# Antibody mutations against a Thermoactinomycetaceae PIN family toxin

Target, the PIN family toxin of a toxin-antitoxin system: MYLSAVVFSPSIKEMIHFILKKPEMTVILTDYILEEVERNMETKWPHKMEKWRDLRMLLFDSEHEYADIDDLKRMDLSSAPIIRDPKDQPVVYFGLLTQPDILITGDKDFQDDHIKEALPVMKPAEFRIKYMG

Starting antibody Fv: VH: DVQLQESGPSLVKPSQTLSLTCSVTGDSVTSNYWSWIRKFPGNRLEYMGYVNREGGAKYNPSLKSRISITRDTSKNQYYLDLNSVTTEDTATYYCANYKLDYWGQGTLVTVSA VL: DIVLTQSPATLSVTPGNSVSLSCRASQSIGNSLHWYQQKSHESPRLLIKYAKILESGIPSRFSGSGSGTDFTLSINSVETEDFGMYFCQQQRHRPITFGGGTKLEIK

Predicted structure:
């Protein structure tokens, strides 16, 4: 069974390694999400930045689906749900653009009903139980 | 804006190595992923593989024992080497970025004795 | 590998009429289906990303629809510059694959 995922969480190294080992799983990458994760890592966990850069290199070395901010500029986003943190709004748009099977995030704002109605949000812990078990 | 130009021989003999160059302008070869695609007679397209931002490469499994994609950052070029060619490798070869929205003009390579 | 089957293989049309081109995937690719045009002696030109998002500079007479396994490219009021080959391409499942193409030709 094939599975596509957008990953928006800074603390998921084990999960990324798992996904990348499975040929039936595909990560959907975008510059914006990777830069936002990196910015959060620098703010909250500066001592982990070397490990993050190693993981980023592994992600870019993998064969993956890629989307970028220019793809959003041509979308009709008028019906998109609005998330509380405006820096996370492009992540909602990328989820709508790419329609992954799963959007993996620990961010509480993505648990709001109006977001979960539009996007297949899954917490990292839920992913671990369901797929890594 | 990004421009890609293929160069190399138009005729290669069977069992030899097909070697092509893609010259990149308007972007650095280290700033993107860069692909090779070929179009066979009869219009079938095949994605061959890519080189990533760090110089690592990934290949279509159908070609992995014969293909090499490399780059030269000082010349802003990347390369295709396809070993042990047969007449079935006759195709128009394209370089392109990973998103496949920038393509070179293509170069026809004929494999013939 | 994901097989993309395009139909018809050839479509003859009088300029001014509208056409639809089909692309069917061997299994679901969500909306990760892109459309290209290739005219004689040219490289492929990206028309549509993610089934329905028109690329910058592409005329509004082009549109796309579909999801999952069934996708359609529509051209309203075909113009003479539209004749050529049309390919679909998917990137959801490795490796990237292309359809066999539809040739749009003058009737």

The site centers on the target's Phe60–Asp71 stretch, with its acidic Glu63, Glu65 and Asp68, and includes Tyr2, Thr26, Arg74 and Leu97–Gln99. H: and L: mark the antibody's heavy and light chains, numbered sequentially; unprefixed residues belong to the target. All structures and binding effects here are computed, not measured.

## H:Y50I/L:Y50T

H:Tyr50 (CDR-H2) hydrogen-bonds to the Ser62 and Glu63 backbone, while L:Tyr50 (CDR-L2) bonds to Glu65 and lies against Leu97 and Thr98. Can isoleucine and threonine replace them?

Prediction: The modelled interaction gets weaker. H:Ile50 makes no lasting contact, and L:Thr50 only grazes Asp71 and Leu97. Both probably lack the reach of the rings.

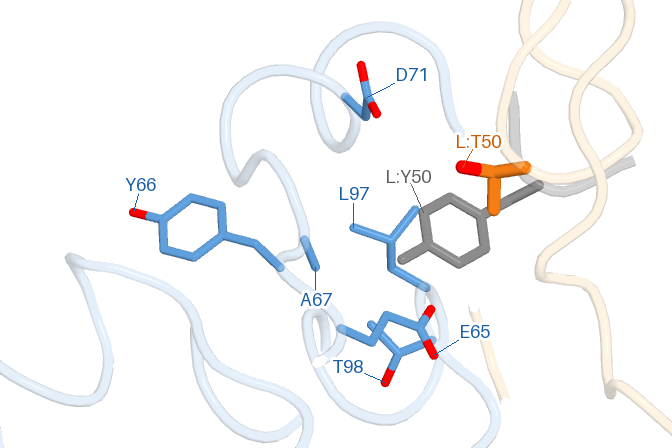
L:Y50T near Glu65, Leu97 and Thr98, with the old side chain gray, the new one orange and target residues blue. Each close-up shows one of several predicted models, with close polar atoms joined by dashes; a bond that most other predictions lack is treated as absent in the text.

## L:E55Q/L:R94K

L:Glu55 (CDR-L2) pairs with Arg74 but sits near the like-charged Asp71. L:Arg94 (CDR-L3) touches Glu63 and bonds to the Met25 backbone. What do glutamine and lysine do?

Prediction: This variant outperforms the start in silico and becomes the running best. L:Gln55 hydrogen-bonds to Asp71, and L:Lys94 keeps the arginine's contacts. Relief of charge repulsion may outweigh the lost salt bridge.

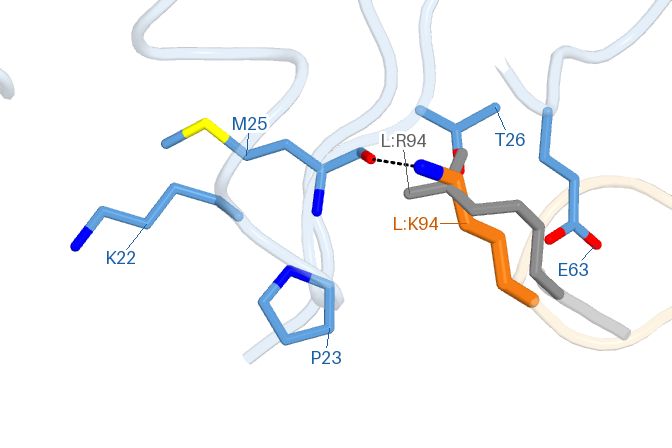
L:R94K beside Met25 and Glu63.

## L:Q91R/L:H93Y

In CDR-L3, L:Gln91 rests against Glu65 and L:His93 against Tyr2. How do the larger arginine and tyrosine fare?

Prediction: The modelled interaction is essentially unchanged, so neither is kept. L:Tyr93 adds contact with Leu3 and Thr26, but L:Arg91 merely brushes His64 and Glu65. Gain and loss may cancel.

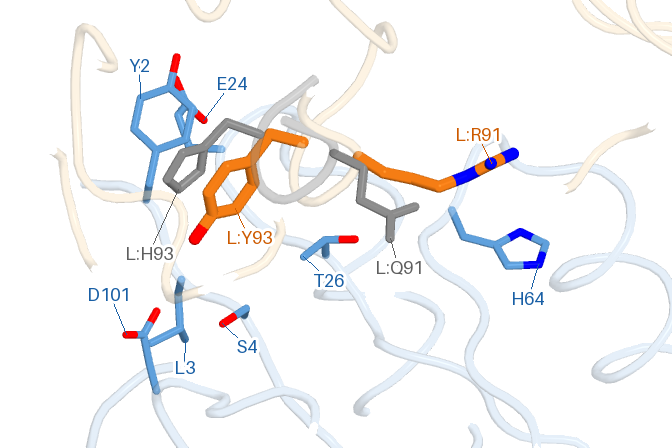
L:H93Y and L:Q91R with Tyr2, Leu3, Thr26 and His64.

## H:Y50F/L:S56P

H:Tyr50 bonds to the Asp61–Glu63 backbone, and L:Ser56 (CDR-L2) skims Arg74. What follows from removing the tyrosine's hydroxyl and introducing proline?

Prediction: The variant ties with the running best in silico and is set aside. H:Phe50 loses the hydrogen bonds but still meets Glu63, while L:Pro56 settles against Arg74. The ring may matter more than its hydroxyl, or proline may compensate.

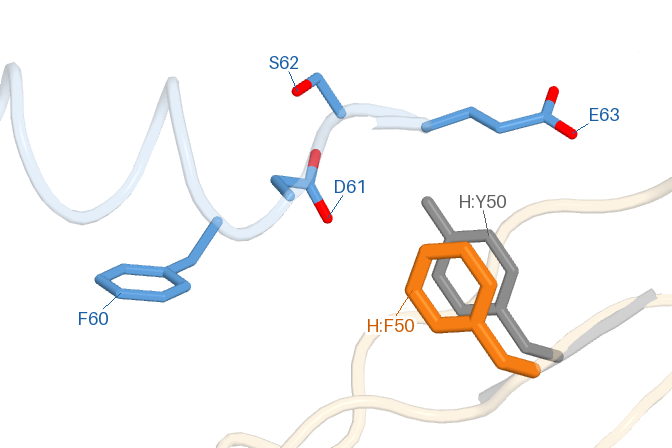
H:Y50F alongside Asp61, Ser62 and Glu63.

## L:Q55D/L:R92K/L:I96R

L:Gln55 bonds to Asp71. In CDR-L3, L:Arg92 forms a salt bridge with Glu65 and bonds to the Thr98 and Gln99 backbone, while L:Ile96 grazes Glu63. What do aspartate, lysine and arginine bring?

Prediction: The combination is computed to be strongly unfavorable. L:Lys92 bonds to Ser4 and Gln99 but loses Glu65 and Thr98, L:Asp55 disengages, and L:Arg96 gains nothing. Lysine probably cannot reproduce the bonding of arginine's broad guanidinium group, though the blame may be shared.

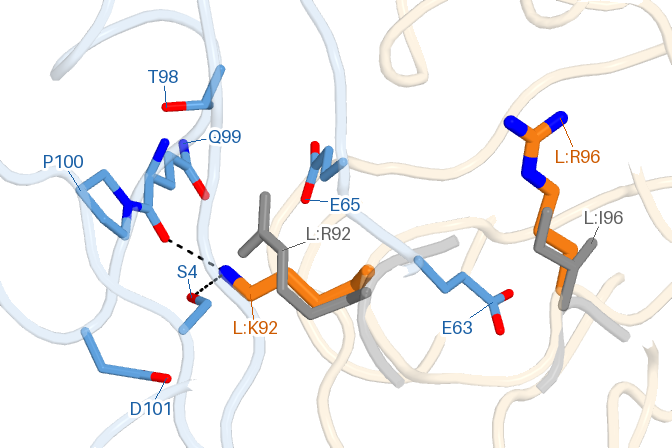
L:R92K and L:I96R with Ser4, Glu63, Glu65 and Gln99.

## H:K99V/L:K94N

H:Lys99 (CDR-H3) lies against Tyr66 and pairs with Asp68; L:Lys94 reaches Met25 and Glu63. Can valine and asparagine stand in?

Prediction: The variant badly underperforms in silico. No reliable binding arrangement emerges, so new contacts are unknown. Removing positive charge beside an acidic surface is a plausible cause.

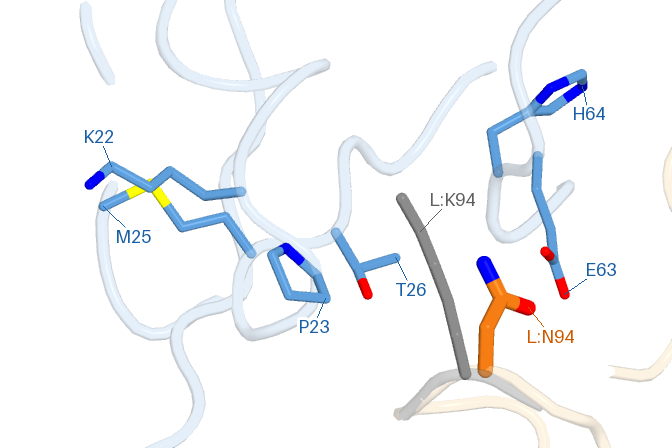
L:K94N laid onto the earlier design's pose, near Met25 and Glu63.

## L:I53V/L:I96F

L:Ile53 (CDR-L2) contacts Arg74 and Met75, while L:Ile96 hardly meets Glu63. What if the first shrinks and the second turns aromatic?

Prediction: The pair is computed to be unfavorable. L:Val53 keeps Arg74 but loses Met75, and L:Phe96 finds no stable partner. Valine may be too short, and the new ring may disturb its neighbors.

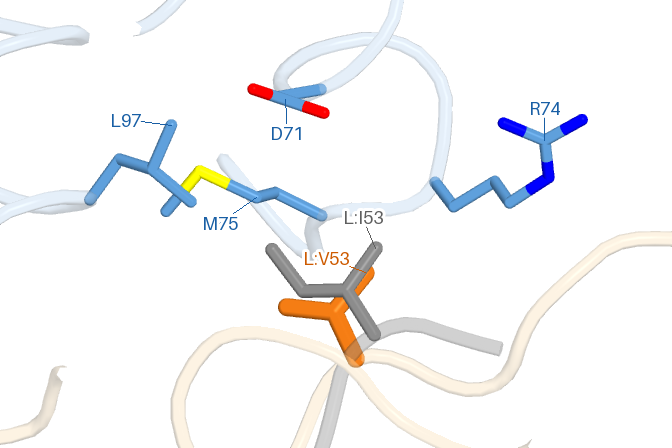
L:I53V facing Arg74 and Met75.

## H:N52Q/L:H93R

H:Asn52 (CDR-H2) hydrogen-bonds to Asp61, and L:His93 touches Tyr2. How do the longer glutamine and arginine compare?

Prediction: The modelled interaction gets stronger, making this the running best. L:Arg93 keeps Tyr2, bonds to Thr26 and forms a salt bridge with Glu63. H:Gln52 makes only glancing contacts, so arginine's reach and charge are the likelier explanation.

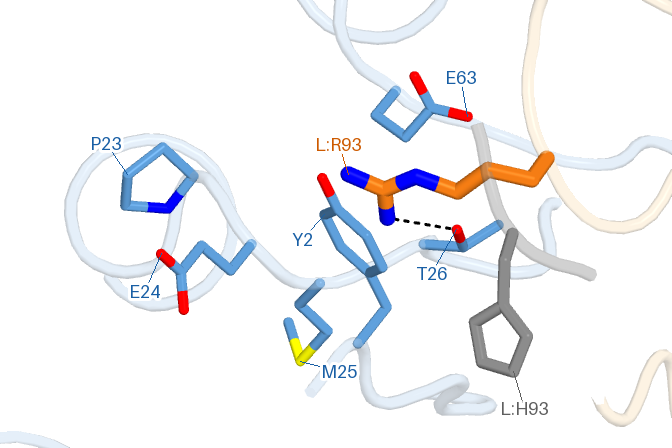
L:H93R among Tyr2, Thr26 and Glu63.

## H:K58I/L:S32R

H:Lys58 (CDR-H2) bonds to the Asp61 backbone, and L:Ser32 (CDR-L1) to Glu65. What happens with isoleucine and arginine?

Prediction: The modelled interaction gets much weaker. L:Arg32 pairs with Glu65 and reaches Thr98, but L:Tyr50 loses Thr98 and H:Ile58 loses contact altogether. Arginine may crowd an already occupied spot, although the lysine's removal could matter as much.

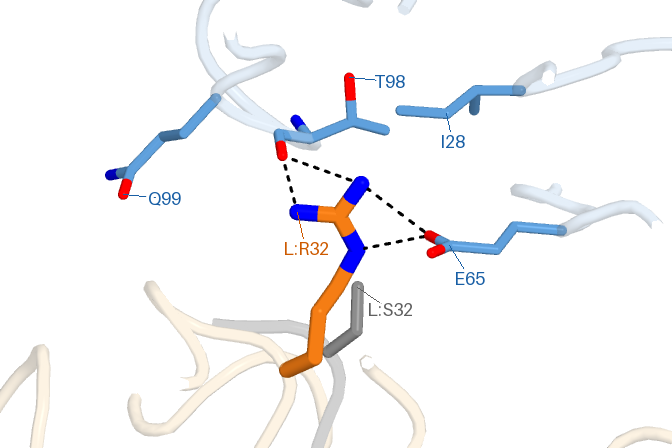
L:S32R next to Glu65 and Thr98.

## L:Q55E/L:R93G

L:Gln55 now just brushes Arg74, while L:Arg93 engages Tyr2, Thr26 and Glu63. What comes of restoring glutamate and substituting glycine?

Prediction: This variant underperforms in silico. L:Glu55 regains no salt bridge, and L:Gly93 retains only a faint touch on Tyr2. Losing the arginine's contacts probably contributes.

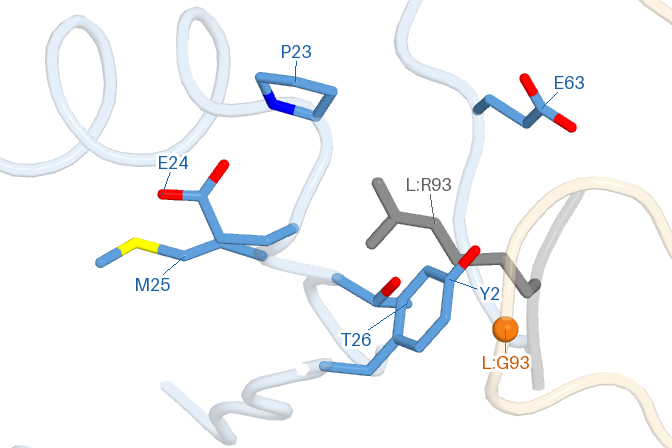
L:R93G with Tyr2, Thr26 and Glu63.

## L:Y50N/L:R92Y

L:Tyr50 covers Leu97 and Thr98, and L:Arg92 links Ser4, Thr26, Glu65 and Thr98. Can asparagine and tyrosine do these jobs?

Prediction: The change is computed to be highly unfavorable, and the antibody cannot be placed with confidence. Losing a broad ring and a charged anchor together may leave this patch unsupported.

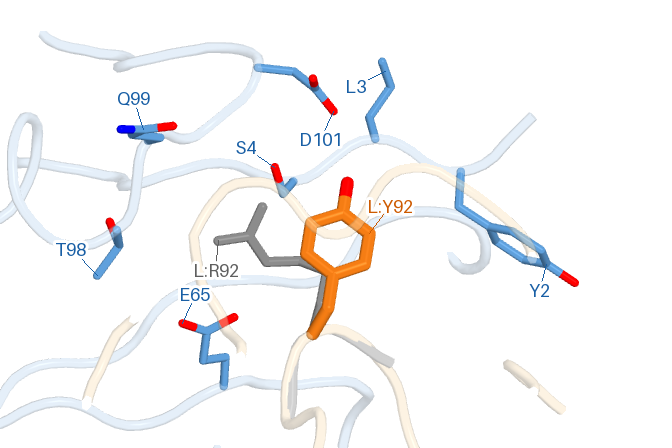
L:R92Y overlaid on the earlier design's pose, near Ser4, Glu65 and Thr98.

## L:K49L/L:R92H

Framework residue L:Lys49 forms a salt bridge with Asp71, as L:Arg92 does with Glu65. What is the effect of leucine and histidine?

Prediction: The modelled interaction weakens sharply. The antibody docks differently, with L:Leu49 on Met57 and L:His92 on Asp31. The salt bridges may have helped fix its orientation.

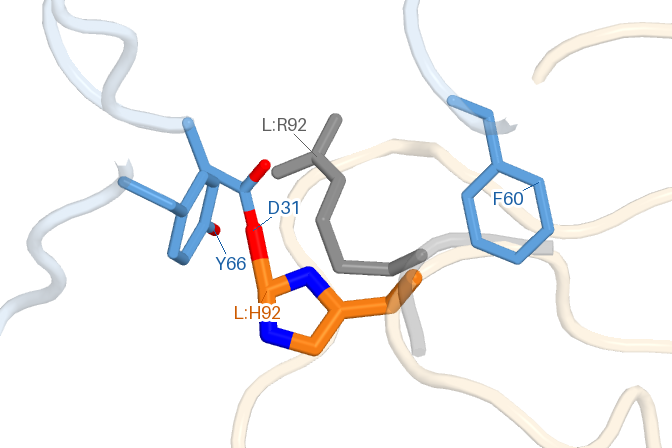
L:R92H, with the old binder laid onto the new pose, near Asp31, Phe60 and Tyr66.

## H:Y33L/H:D101A/L:I53L

H:Tyr33 (CDR-H1) leans on Phe60, H:Asp101 (CDR-H3) has no regular target partner, and L:Ile53 touches Arg74. How does the design respond to leucine, alanine and leucine, respectively?

Prediction: The trio is computed to be favorable and becomes the running best. The pose shifts: L:Leu53 spans Asp71, Arg74 and Met75, and H:Tyr50 bonds to the Asp61–Glu63 backbone again. H:Leu33 makes little contact and H:Ala101 no steady one. Better seating or reduced negative charge may help, but no mutation can be credited alone.

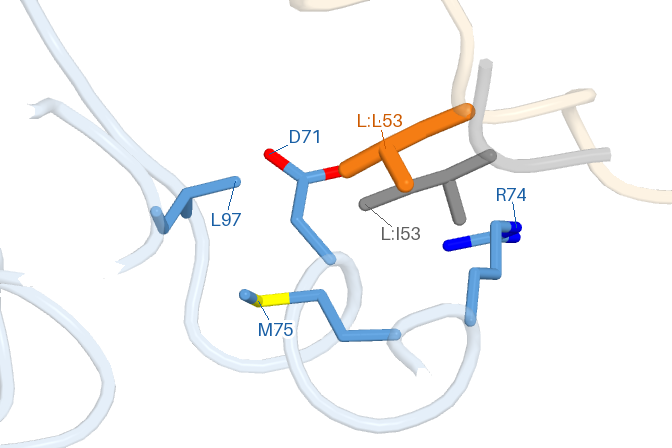
L:I53L against Asp71, Arg74 and Met75.

## H:Y98I/L:N31R

H:Tyr98 (CDR-H3) rests on His64 and bonds to its backbone. L:Asn31 (CDR-L1) touches Gln99 and bonds to the Leu97 backbone. Do isoleucine and arginine suit these places?

Prediction: In silico, the variant underperforms by a wide margin. H:Ile98 contacts Tyr66 instead of His64, and L:Arg31 keeps only Gln99. The lost backbone hydrogen bonds are a likely cost.

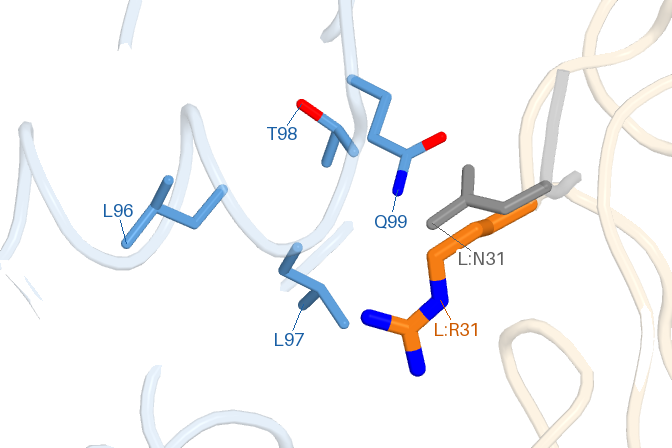
L:N31R near Leu97 and Gln99.

## H:Y98L/L:K49N

H:Tyr98 holds His64, while L:Lys49 now pairs with both Asp68 and Asp71. Where do leucine and asparagine lead?

Prediction: The modelled interaction gets far weaker. H:Leu98 scarcely reaches His64, and L:Asn49 offers just a hydrogen bond to Asp71. Tyrosine's ring and hydroxyl, lysine's charge, or both appear to be needed.

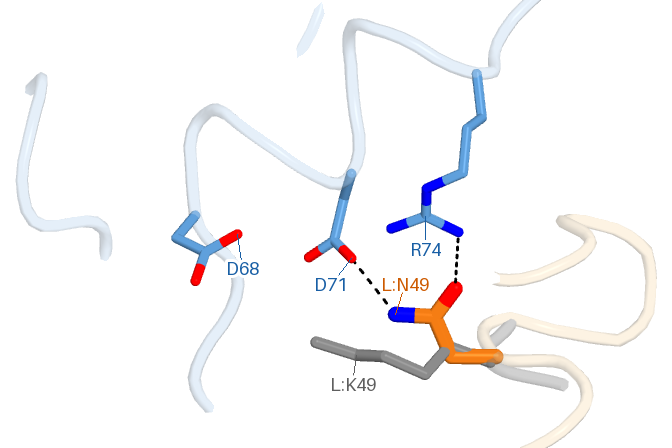
L:K49N beside Asp68 and Asp71.

## What this target wants

The overall best design carries H:Y33L/H:N52Q/H:D101A and L:I53L/L:E55Q/L:H93R/L:R94K, and is computed to be far more favorable than the start.

Its sequence: VH: DVQLQESGPSLVKPSQTLSLTCSVTGDSVTSNLWSWIRKFPGNRLEYMGYVQREGGAKYNPSLKSRISITRDTSKNQYYLDLNSVTTEDTATYYCANYKLAYWGQGTLVTVSA VL: DIVLTQSPATLSVTPGNSVSLSCRASQSIGNSLHWYQQKSHESPRLLIKYAKLLQSGIPSRFSGSGSGTDFTLSINSVETEDFGMYFCQQQRRKPITFGGGTKLEIK

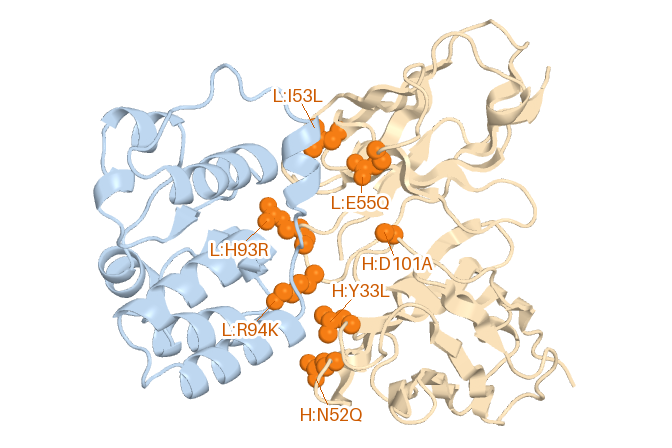
The final complex, with the target pale blue, the antibody pale orange and side chains changed from the start as orange spheres.

Because mutations came in groups, preferences at single positions are inferences. The predictions favor long, positive side chains facing the target's acids: L:Arg92 at Glu65, L:Lys49 at Asp68 and Asp71, H:Lys99 at Asp68, and L:Lys94 near Glu63. They also favor L:Arg93, although it contacts only Tyr2 in the final model.

Aromatic rings carry much of the remaining modelled interface: H:Tyr98 on His64, L:Tyr50 across Glu65, Leu97 and Thr98, and H:Tyr50 at Glu63, where phenylalanine seems tolerated. Near Asp71 and Arg74, the predictions favor L:Leu53 and neutral L:Gln55.

They argue against replacing L:Arg92, even with lysine, against neutralizing the anchoring lysines, and against trading those three tyrosines for smaller, nonaromatic residues. Positive charge also needs the right place: variants with arginine in place of the small, polar L:Asn31 or L:Ser32 are predicted to bind much more weakly.